# Designing a nanobody against a DUF1488 protein

The target is a DUF1488 domain-containing protein from Rhodospirillales.

Target sequence: MAQSVLFAVDYNQAPFCIVRAGDFRQAIKVASSFLAMPVAGSDEWRGPTPDEVAKLRARRPIDKERYAFAVMQTQFSAGGEVELSAIPLGRTA

Starting nanobody, numbered sequentially: QVQLVESGGGLVQVGGSLRLSCVVSGSIPFIVHMGWYRQAPGKRREMVADISAFGTLTYAGSVKGRFTISRDNAKKTSYLQMNNVKPEDTGVYYCRLLSGDDYWGQGTQVTVSS

In silico complex, binder last:
């Protein structure tokens, strides 16, 4: 089993999400999935654009962010069988 | 195994209200989107309402102001409150979940009668 740790990901220099990943590149990939949007009149997704992905920056989380992740893990996955892979921190429009 | 179970569908009079529920069972790593989609006979399945991981709400124009999507993360449940329903709201309503993969429920019939 590959080791995974928490990363914080900023979008446009503001906190965006915390993700569990094996490295910074994977953290960006997971974070980019939060940029998907539903498409009116269909059942398709509009995926993230290259410009949107370019605004993502992965870093190590601070303690406040680690605590936020732990709280959501407890609420989301009672019993702890499946670790939560990501939580939102906030998003600037 | 991940399963989405819809409930609350049925017959409703024009102008009436109906509340759909979707419960997610099983273990999933994260939820990017939860949503409701519908399909009338002979038509494509289309988005009705969506709520993102950040709480961003998206509605089809035809239901905005009448339908409200919400979610309860602790219960892993999504709700669709349908108010002031119209005949064109008739169809099979599907719960959808985006979490790495796309997951769909089996669908619940909503029939609007005069």
């Amino acid at each position: 089993m590959a080791q995974s740790v928490l990363f914080a990901v900023d979008y446009n220099q503001a906190p965006f999400c915390i993700v569990r990943a094996g490295d910074f590149r994977q953290a960006i990939k997971v974070a980019s999935s939060f940029l998907a949007m539903p498409v009116a009149g269909s059942d398709e997704w509009r995926g993230p654009t290259p410009d949107e992905v370019a605004k993502l920056r992965a870093r190590r989380p601070i303690d406040k962010e680690r605590y936020a992740f732990a709280v959501m893990q407890t609420q989301f996955s009672a019993g702890g069988e499946v670790e939560l892979s990501a939580i939102p921190l906030g998003r600037t429009a | 195994q991940v399963q989405l179970v819809e409930s609350g569908g049925g017959l409703v009079q024009v102008g009436g209200s109906l509340r759909l529920s979707c419960v997610v069972s099983g273990s999933i790593p994260f939820i990017v989107h939860m949503g409701w989609y519908r399909q009338a006979p002979g038509k494509r399945r289309e988005m009705v309402a969506d709520i993102s991981a950040f709480g961003t709400l998206t509605y089809a124009g035809s239901v905005k102001g009448r339908f409200t999507i919400s979610r309860d993360n602790a219960k892993k449940t999504s709700y669709l409150q349908m108010n002031n329903v119209k005949p064109e709201d008739t169809g099979v309503y599907y719960c959808r979940l985006l979490s790495g993969d796309d997951y769909w429920g089996q669908g619940t019939q909503v029939t609007v009668s005069s």

All structures and binding outcomes here are computed predictions, not measurements.

## Design 1: S27Q, S52N, L98Y

Q: What happens with a swap in each binding loop: S27Q in CDR1, S52N in CDR2 and L98Y in CDR3?

A: Predicted affinity rises, and this becomes the parent for further swaps. Binder L98 touches target W45, while the larger Y98 also reaches S33 and A36. Binder Q27 rests against target V82, which serine only grazes, and position 52 has no consistent contact either way. The extra packing plausibly helps, but no single swap can be credited.

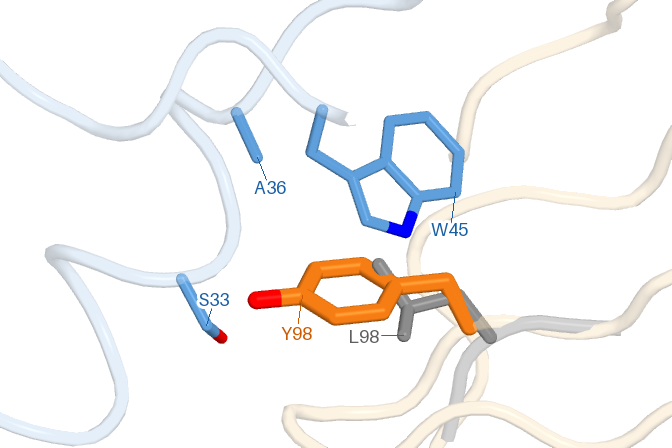
L98Y, with the old side chain gray, the new one orange, and target S33, A36 and W45 blue. Here and below, any dashes link polar atoms that lie close in one sampled model; only those that persist from model to model count as bonds in the text.

## Design 2: H33F

Q: How does H33F, exchanging rings in CDR1, fare?

A: It ranks far lower, with no reliable pose. Binder H33 lies against target W45 and hydrogen-bonds to the A36 backbone. Phenylalanine's ring cannot make that bond, a likely reason.

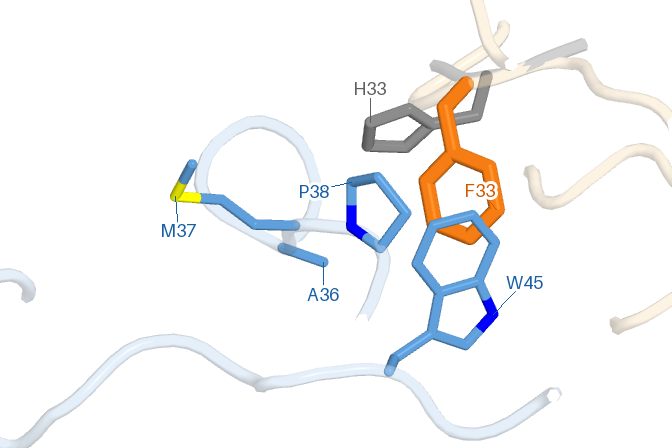
H33F laid onto the parent's pose, near target A36, P38 and W45.

## Design 3: G100R

Q: What does G100R in CDR3 do?

A: The predicted effect is strongly negative. Binder G100 only brushes target S33, and the variant's placement is uncertain. Contacts do not explain this, though the loop may need glycine's smallness or flexibility.

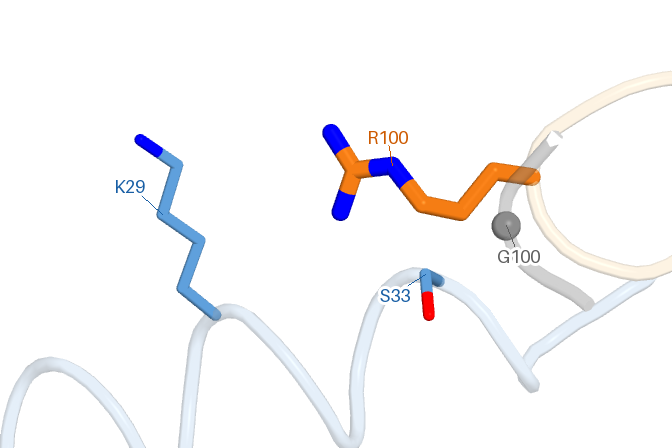
G100R beside target K29 and S33.

## Design 4: H33I, F54W, R96Y

Q: Suppose we combine H33I in CDR1, F54W in CDR2 and R96Y in CDR3?

A: The design comes out far behind, without a dependable pose. In the parent, H33 and R96 contact target W45 and bond to the backbone at A36 and D43, respectively. Binder F54 meets target F16, F34, P88 and R91. Lost bonds or tryptophan's bulk could be responsible.

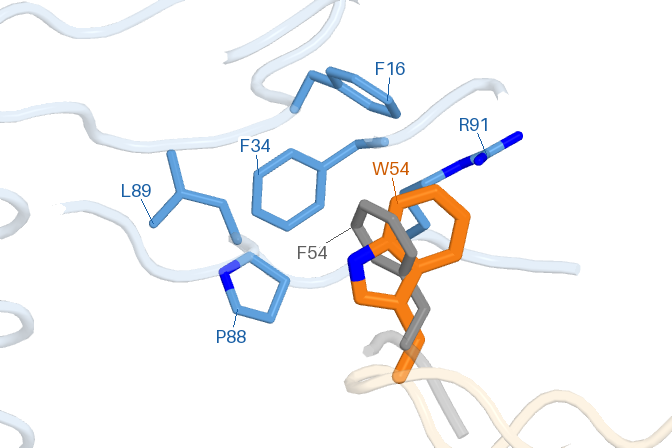
F54W overlaid on the parent's pose, among target F16, F34, P88 and R91.

## Design 5: Q27W, F54I, Y98W

Q: Where do Q27W, F54I and Y98W, again one per loop, leave us?

A: Predicted affinity falls sharply. Binder W27 gives up target V82 and merely skims F76. Binder I54 keeps target F16 and makes a backbone hydrogen bond with R91, but loses F34 and P88. Binder W98 retains only target W45. Packing thins at all three sites, so the blame cannot be apportioned.

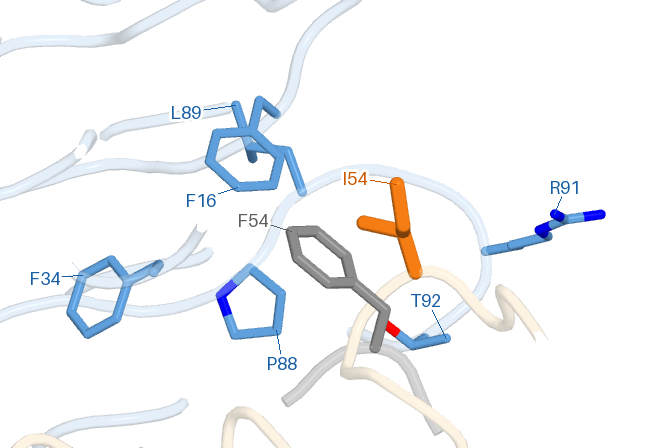
F54I with target F16, F34, P88 and R91.

## Design 6: Y98I

Q: And Y98I alone, in CDR3?

A: It ranks much lower and cannot be placed reliably. Isoleucine probably cannot span target S33, A36 and W45 as tyrosine does. The starting design does dock with leucine here, so isoleucine's branching near the backbone may also matter.

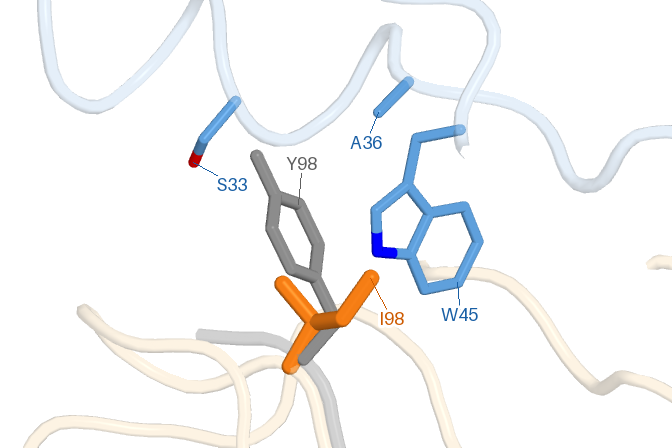
Y98I set onto the parent's pose, with target S33, A36 and W45.

## Design 7: F54V

Q: Which way does F54V in CDR2 move the prediction?

A: Far down. Valine only grazes target P15 and F16, the pose shifts, and binder A53 loses target F34 and P88. Hydrophobicity seems insufficient without a ring's reach.

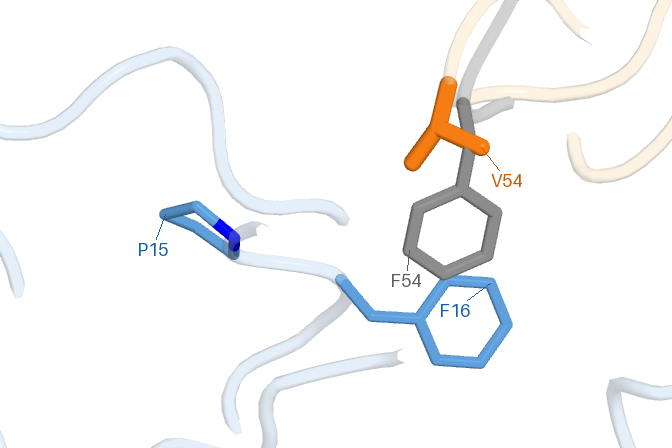
F54V near target P15 and F16, with the parent laid onto the new pose.

## Design 8: P29T

Q: What follows from P29T in CDR1?

A: The design comes out ahead in the prediction and becomes the parent. Binder P29 already pairs backbone to backbone with target S85. Threonine keeps that bond and adds further hydrogen bonding to S85. Its hydroxyl and backbone NH, both absent from proline, probably suit this polar loop residue.

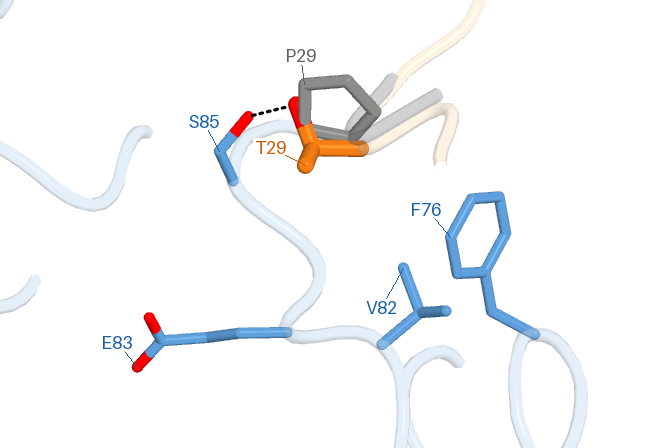
P29T alongside target F76, V82, E83 and S85.

## Design 9: D102G

Q: What if D102G removes a CDR3 side chain?

A: Predicted affinity falls steeply, and no trustworthy pose emerges. Binder D102 touches and hydrogen-bonds to target W45. Glycine lacks the carboxylate and may also loosen the loop.

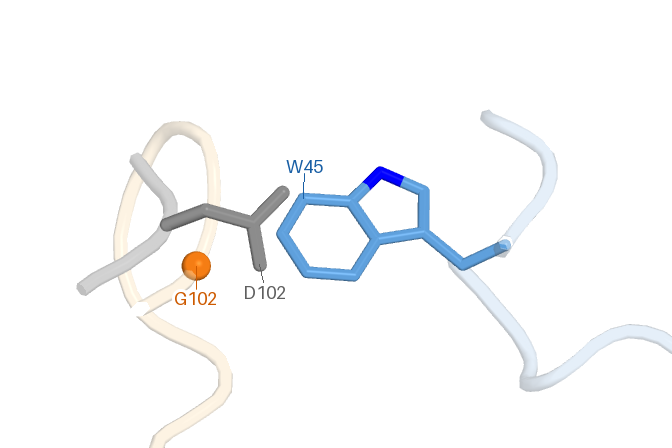
D102G next to target W45.

## Design 10: D102A

Q: How about D102A at the same site?

A: This also ranks far below the parent. Alanine makes no lasting target contact, and binder T58 loses target P38. Since alanine is less flexible than glycine, the missing aspartate is the likelier shared cause.

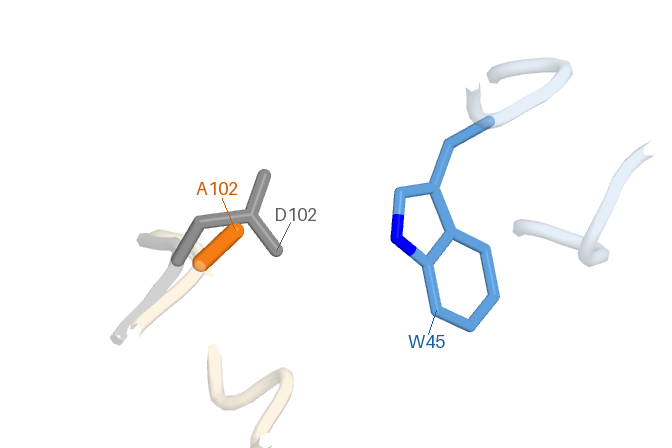
D102A next to target W45.

## Design 11: I31V, Y98P, D102Y

Q: What comes of I31V in CDR1 with Y98P and D102Y in CDR3?

A: A large negative predicted effect. Binder V31 loses isoleucine's faint touch on target F34. Binder P98 and Y102 both contact target S33 and W45, but aspartate's bond to W45 is gone. The pose shifts, and binder T29 loses its backbone pairing with target S85. New packing apparently cannot compensate, though the swaps' effects are inseparable.

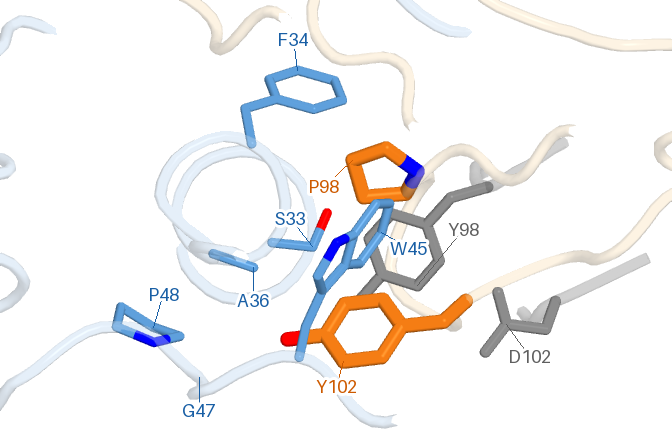
Y98P and D102Y with target S33, F34, A36 and W45.

## Design 12: V32N

Q: How does the polar swap V32N in CDR1 compare?

A: It comes out behind. Binder V32 sits against the target's helical S33 and F34. Asparagine keeps F34 and bonds to the S33 backbone, but binder Y98 loses target S33, and binder D102 loses its bond to target W45. Those losses may outweigh the new bond.

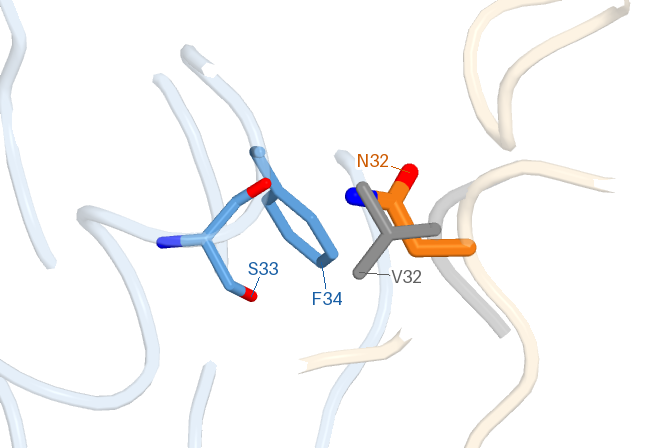
V32N beside target S33 and F34.

## Design 13: F54Y

Q: What does adding a hydroxyl through F54Y do in CDR2?

A: The predicted effect is positive, making this the parent. Tyrosine preserves the ring's contacts with target F16, F34 and P88 and adds a hydrogen bond to the F16 backbone. Gaining a bond without sacrificing that packing is the likely advantage.

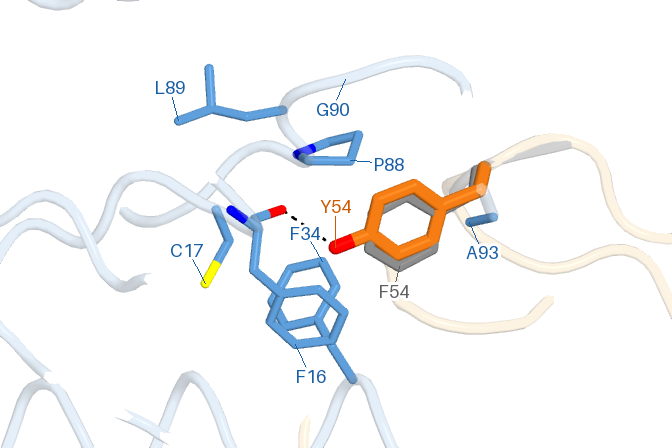
F54Y among target F16, C17, F34 and P88.

## Design 14: F30Y, D50R, A53P

Q: Now take F30Y in CDR1 with D50R and A53P in CDR2. Higher or lower?

A: Far lower. Each site keeps its partners, while binder Y30 adds a bond to target S33 and binder R50 reaches target W45. However, framework Y37 and R45 lose packing against target D43, and R45 also loses its backbone pairing there. The charge reversal at binder position 50 might disturb this region, but it is not tested alone.

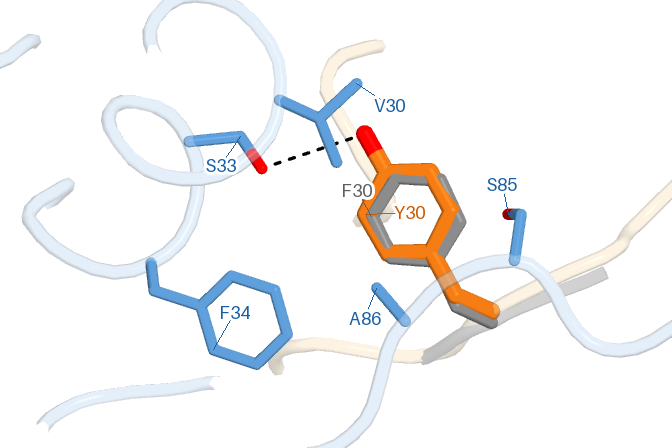
F30Y with target V30, S33, F34 and A86.

## Design 15: A53V

Q: What is the effect of enlarging a CDR2 side chain with A53V?

A: Predicted affinity falls. Both residues touch target F34 and P88, and binder Y54 even gains a backbone bond with target A93. The contacts leave the decline unexplained.

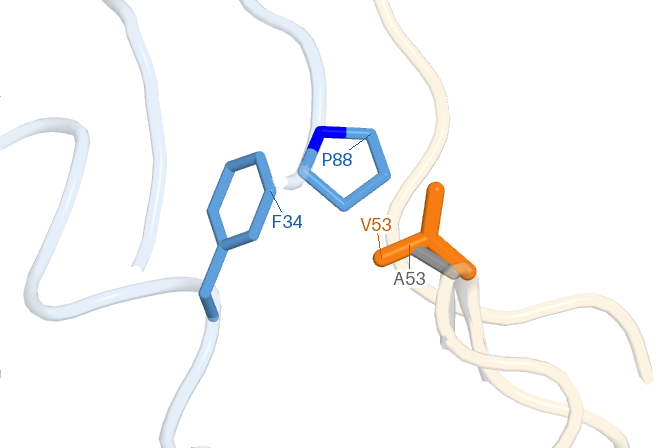
A53V beside target F34 and P88.

## Design 16: T29Y

Q: Where does T29Y in CDR1 rank?

A: Far below the parent. Tyrosine trades the hydrogen bonds with target S85 for packing against F76, V82 and L84. Binder F30, V32 and A53 each lose a contact on the target's helix, suggesting that the ring unsettles the surrounding fit.

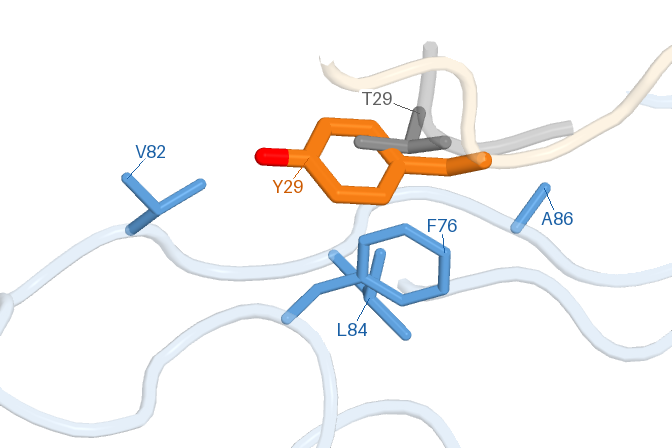
T29Y near target F76, V82 and L84, with the parent laid onto the new pose.

## What the predictions favor

Design 13 is best overall. It carries S27Q, P29T, S52N, F54Y and L98Y, ranks far above the start, and has a confidently predicted interface.

Final sequence: QVQLVESGGGLVQVGGSLRLSCVVSGQITFIVHMGWYRQAPGKRREMVADINAYGTLTYAGSVKGRFTISRDNAKKTSYLQMNNVKPEDTGVYYCRLYSGDDYWGQGTQVTVSS

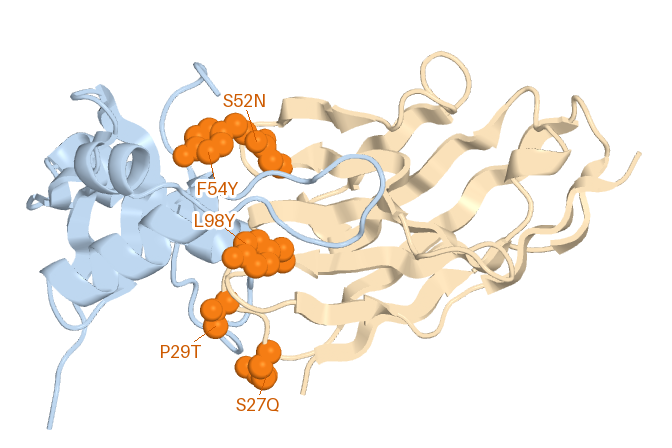
The final complex, with the target pale blue, the binder pale orange and the changed side chains as orange spheres.

The predictions favor side chains that add hydrogen bonds while preserving existing contacts: threonine at binder position 29 facing target S85, and tyrosine at 54 against target F16, F34 and P88. Target F34 also meets the binder's nonpolar F30, V32 and small A53.

Around target W45, they favor binder H33, R96, Y98 and D102, a mix of rings and hydrogen-bonding groups. Framework Y37, R45, E46, M47 and W104 hold the target's G41–D43 loop, though none is varied.

They disfavor removing the polar groups at binder positions 33 and 102, replacing the rings at 54 and 98 with branched aliphatic chains, putting asparagine at 32, and adding bulk at 29, 53 or 100. Here, new contacts tend not to repay the loss of established hydrogen bonds.